# Minibinder design against a Dyella BON domain-containing protein

The target is a BON domain-containing protein from an unclassified Dyella.

Target sequence: MARITGEFDGYTYEAIWDLPTDHRILWNAKVRNSRGDIAGTPGGSILVLGDASELSNEESVRQTVATAIGGGVGVDREV

Starting binder: STPFLRELKERLAARLTAGLRADPSFERRFRARLERAVRRATSSRERILANFGLAVLENVARELRQ

This is the structural model for those sequences.
Amino acid sequence: MARITGEFDGYTYEAIWDLPTDHRILWNAKVRNSRGDIAGTPGGSILVLGDASELSNEESVRQTVATAIGGGVGVDREV
Amino acid sequence: STPFLRELKERLAARLTAGLRADPSFERRFRARLERAVRRATSSRERILANFGLAVLENVARELRQ
């Protein structure tokens, strides 16, 4: 199980992820808005193909958390 | 950027909520469709959008179970 932190669109996050199979990442994140308040705890799975196309597992998680923040998927967006 | 994803999420979530309420097998069938879209994607953008769809599905399903 791996742990990362990051920022997207004024939100910060801590995420954990694991690869229990060769083809699926399980992840969960705690997301905070710009005021430091918890905006949500999104989570889910990412289908990974194991092909040479290349995003590392960490980069896949970062992109997934960023799109969850951008789309408001499990994240309360500031007005 | 984020306005597009917000609109897509809202439209998709409404459709998924209706489907999940109508048919117990909907989640499995729609997940399979999205996973197929990930496998068939020919660009990074297509793959990101298909995985975004999976995230929306999983979030709606979780909310409905609460």

All structures and effects here come from comparing computer predictions, not from measurements.

## Step 1: L5V

In the prediction, L5V appears to impair binding severely. L5, in the binder's first helix, packs against target T67 and G70. Valine touches G71 instead, and binder F52 loses its contact with that glycine. The shorter, branched side chain probably cannot cover the target helix as leucine does. The starting design remains the baseline.

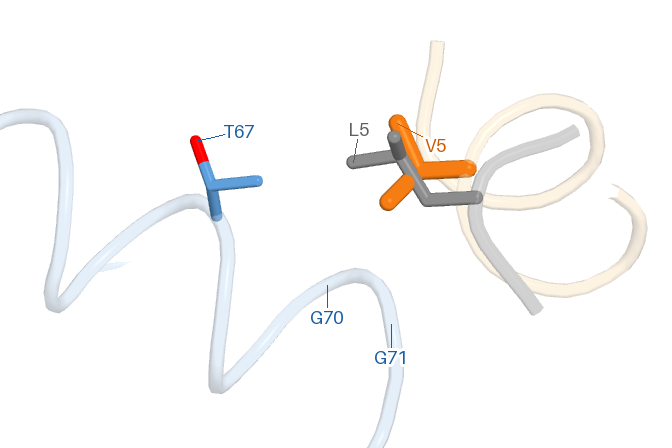
L5V beside target T67, G70 and G71, with the old side chain gray, the new one orange and target residues blue. Here and below, any dashes link polar atoms that lie close in one sampled model; the text counts only contacts that most of the models share.

## Step 2: N51L/N59F

Should N51L/N59F be made, recognition of the target is predicted to deteriorate sharply. In binder helix 3, N51 gives up a hydrogen bond to the target L47 backbone, and leucine packs on target I46. F59 keeps the contact with target V73 and adds G74. Binder E58 also loses its bond to the target S45 backbone. The added packing may not repay the lost polar contacts, though the two edits cannot be separated. Both are dropped.

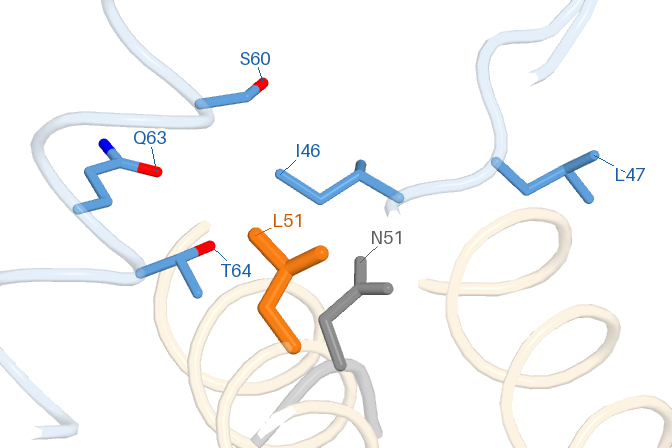
N51L with target I46, L47, S60, Q63 and T64.

## Step 3: T2S/N59H

Once T2S/N59H is introduced, the design is expected to bind more tightly. Position 2, in the binder's N-terminal loop, still rests on target G70, and position 59 still rests on target V73. These unchanged contacts do not explain the gain or show which edit supplies it. The pair enters the baseline.

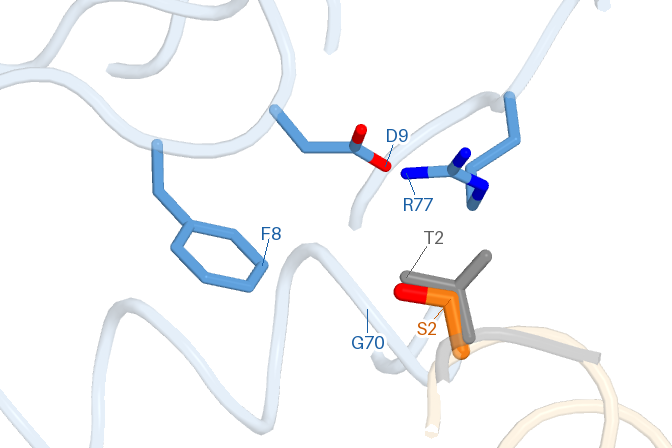
T2S with target F8, D9, G70 and R77.

## Step 4: R47D

The edit modeled here is R47D, and it appears to impair binding greatly. R47, in binder helix 3, packs on target L49, whereas the variant has no reliable placement on the target. The neighboring target loop carries D51 and E54, which plausibly repel an aspartate. The baseline keeps R47.

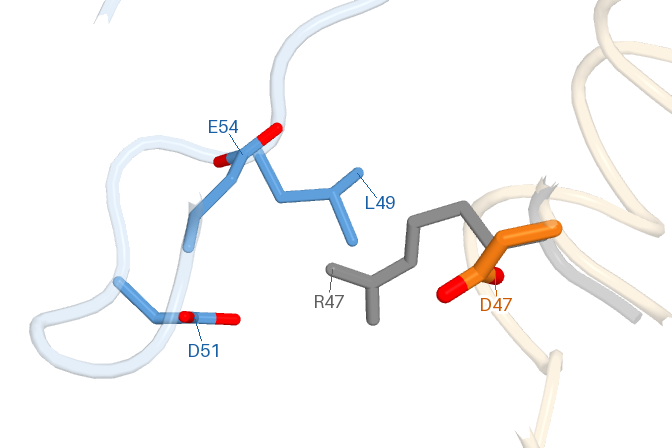
R47D, laid onto the earlier design's pose, with target L49, D51 and E54.

## Step 5: I48Y/F52T

I48Y/F52T appears to weaken predicted binding drastically. In the baseline, helix 3 lays I48 against target Q63 and F52 across T67, G71 and V73. The variant cannot be positioned with confidence. Threonine may be too small to replace the phenyl ring, or tyrosine too bulky at 48. Neither edit is kept.

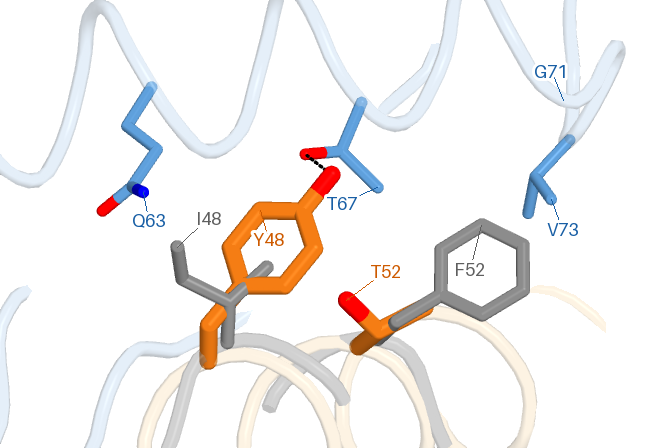
I48Y/F52T with target Q63, T67, G71 and V73.

## Step 6: L5A/E35Q

Should L5A/E35Q be made, predicted recognition falls steeply. Beforehand, L5 packs on target T67, while E35 in binder helix 2 forms a salt bridge with target R24 and touches L47. Afterward, the binder's position is uncertain. Step 1 makes the shortened side chain at 5 a likely cause, although E35Q may contribute. The baseline stands.

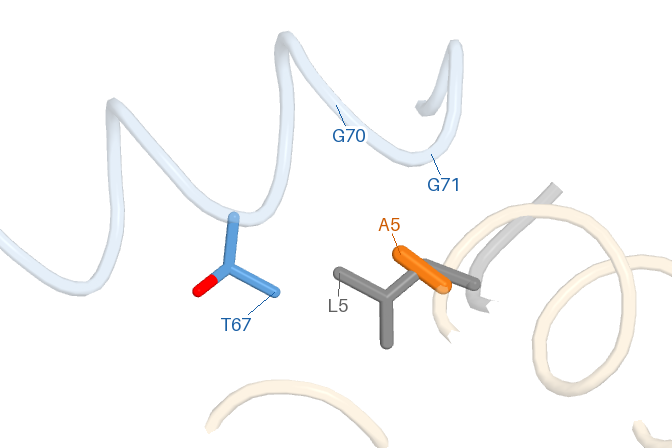
L5A with target T67, G70 and G71.

## Step 7: A14P

With A14P introduced, the design becomes a tighter binder in the model. Neither residue at this helix 1 position makes lasting contact with the target, but binder R6 gains a hydrogen bond to the target G70 backbone. Proline tends to bend helices, so it may act indirectly by adjusting how helix 1 sits. A14P is carried forward.

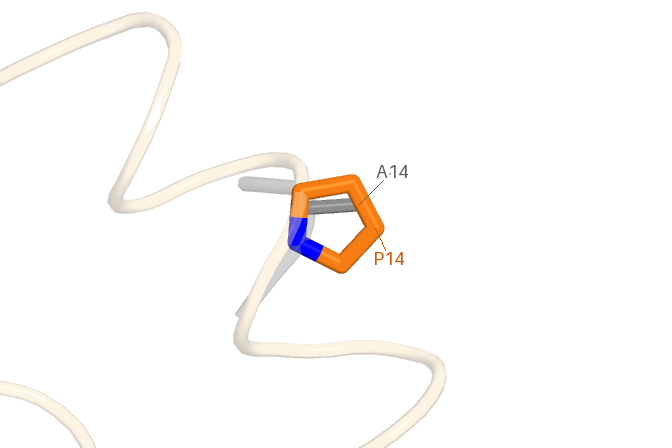
A14P, with no target residue close enough to be drawn.

## Step 8: A55L

This step models A55L, which appears to enhance binding. A55, in helix 3, only grazes target V73. Leucine reaches W27, A68 and V73, while binder V56 loses its contact with V73. The larger nonpolar side chain likely fills a hydrophobic hollow between the target's sheet and helix. A55L joins the baseline.

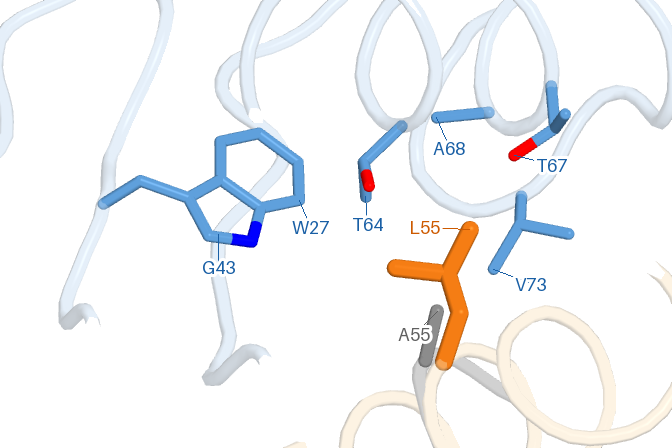
A55L with target W27, G43, T64, T67, A68 and V73.

## Step 9: E58K

E58K is predicted to impair binding. E58, in helix 3, packs on target G44 and hydrogen-bonds to both the backbone and side chain of S45. Lysine merely lies against G43 and G44, and binder R62 loses its bond to the G43 backbone. This target strand seems to favor a hydrogen-bond acceptor, a role lysine's side chain cannot fill. E58 stays.

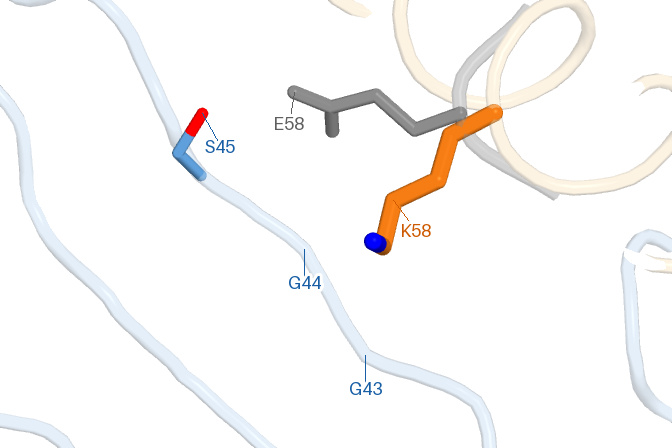
E58K with target G43, G44 and S45.

## Step 10: E46Q

Should E46Q be made, recognition is expected to continue essentially unaltered. This helix 3 position has no persistent target contact as either glutamate or glutamine, which probably explains why its charge matters little. The edit is not adopted.

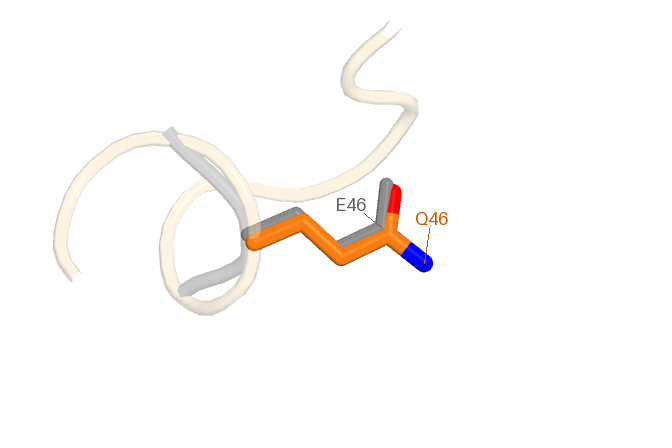
E46Q, with no target residue near enough to show.

## Step 11: E35P

Once E35P is introduced, predicted binding is about as tight as before. Proline gives up the salt bridge to target R24 and shifts its packing from target L47 to L49. Meanwhile, binder L34 picks up target L47, binder R47 pairs with target E54, and binder N51 touches target I46. These contacts may compensate, so the R24 bridge looks replaceable. The baseline retains E35.

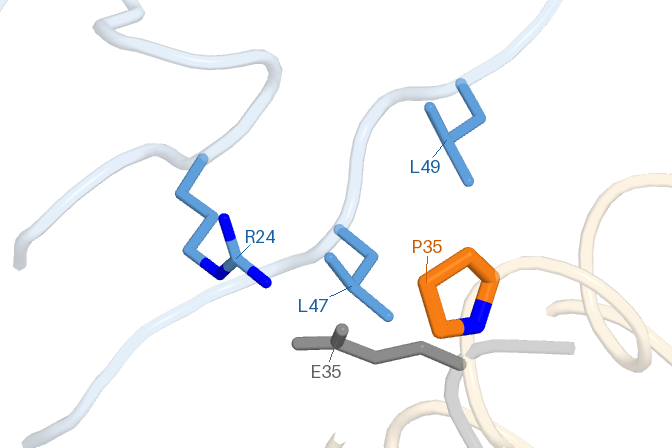
E35P with target R24, L47 and L49.

## Step 12: R6E/L55Y

The modeled pair here is R6E/L55Y, and it appears to impair binding severely. Position 6 swaps a like-charge approach to target R77 for a salt bridge, but loses its bond to the G70 backbone. Y55 still packs on target W27, A68 and V73 and adds a hydrogen bond to the V73 backbone. However, binder F52 loses target G71, and binder E58 loses target G44.

Tyrosine may crowd the hollow, or the G70 bond may matter more than the charge pairing. Neither edit is tested alone, and both are discarded.

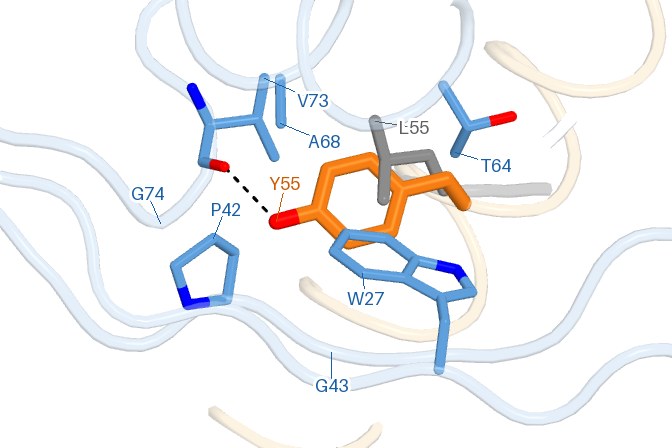
L55Y with target W27, P42, G43, T64, A68, V73 and G74.

## Step 13: A13T/N51Q

A13T/N51Q appears to have little effect on predicted binding. Position 13, in helix 1, makes no regular target contact before or after. N51 has none in this baseline either, while the longer glutamine bonds to the target S45 backbone and packs on I46. The new contacts bring no evident net benefit, and the baseline is unchanged.

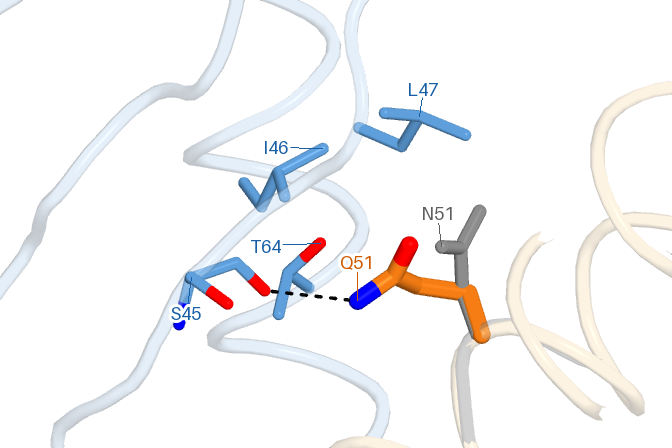
N51Q with target S45, I46, L47 and T64.

## Step 14: L34R/L55A

Should L34R/L55A be made, recognition is predicted to deteriorate. Position 34, in helix 2, holds no stable target contact with either residue. Alanine at 55 loses target W27 and A68 and only brushes V73. This reverses step 8, so the emptied hollow is the likelier cause, though L34R could play a part. Neither edit is retained.

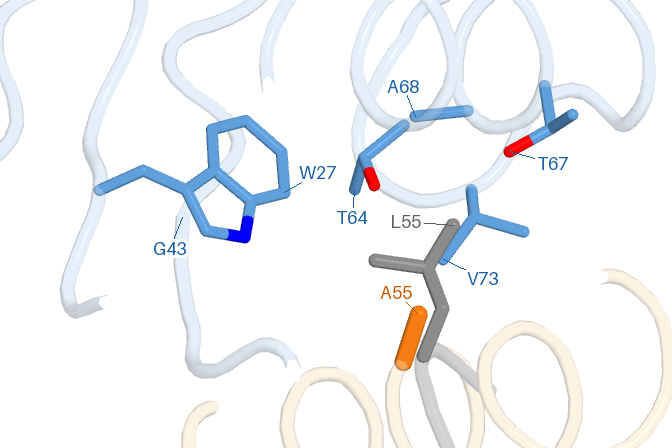
L55A with target W27, G43, T64, T67, A68 and V73.

## Step 15: R47Y

After R47Y, the design is computed to bind about equally well. R47 only skims target L49, D51 and E54. Tyrosine hydrogen-bonds to target S60 and the L47 backbone, and packs on target S53, L55 and S60. Binder R6 loses its packing on target R77, and binder E58 its packing on target G44, which may offset the gains. The baseline is kept.

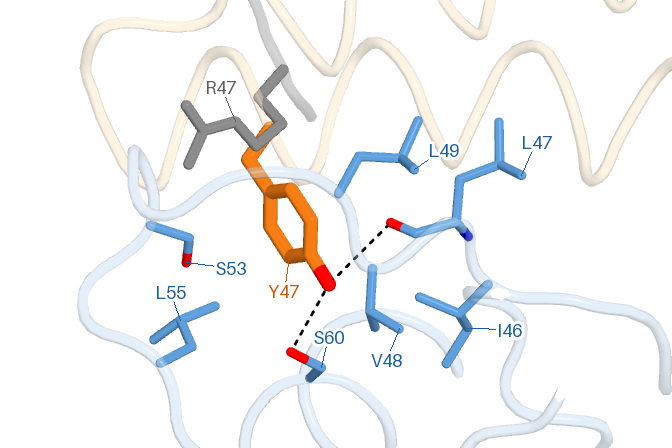
R47Y with target I46, L47, V48, L49, S53, L55 and S60.

## Step 16: R47A

The model here carries R47A, which appears to leave binding largely unaffected. Alanine gives up the arginine's faint contacts with target L49, D51 and E54. Since both alanine and tyrosine are tolerated, the loss in step 4 more likely reflects added negative charge than missing arginine, although that step uses an earlier baseline. R47A is not adopted.

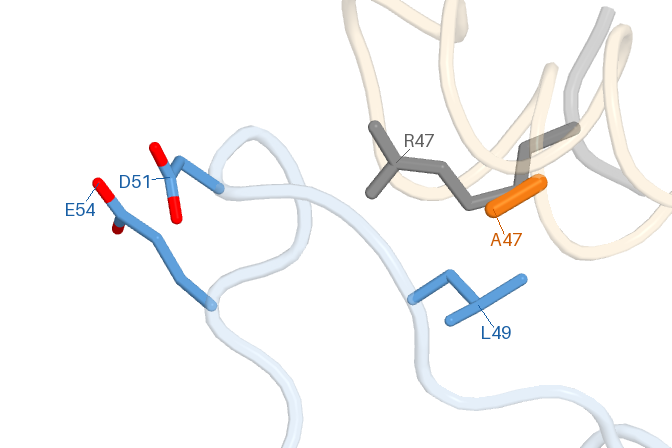
R47A with target L49, D51 and E54.

## Final design

The best design carries T2S/A14P/A55L/N59H. It is predicted to bind far better than the starting design, and its interface is modeled with confidence.

Final binder: SSPFLRELKERLAPRLTAGLRADPSFERRFRARLERAVRRATSSRERILANFGLLVLEHVARELRQ

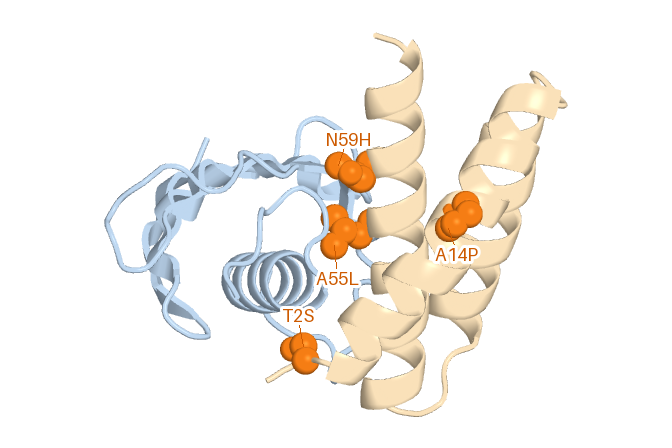
The final complex, with the target pale blue, the binder pale orange and side chains that differ from the start as orange spheres.

## What the target wants

The predictions favor nonpolar coverage of the target helix and nearby V73. Binder L5 lies on target T67, I48 on Q63, and F52 across T67, G71 and V73. Leucine at 55, reaching target W27, A68 and V73, is the clearest single gain in packing.

Around this core, the favored design hydrogen-bonds to exposed target backbone: binder R6 to G70, K9 to G72, R62 to G43 and E58 to S45. Position 58 appears to need an acceptor such as glutamate. Proline at 14 seems to help indirectly, and S2 with H59 is favored as a pair. Binder positions 35, 46 and 47 tolerate some change.

The predictions argue against shortening L5, aspartate at 47 and lysine at 58, and against the pairs N51L/N59F, I48Y/F52T, R6E/L55Y and L34R/L55A. An added salt bridge or hydrogen bond does not by itself ensure better predicted binding.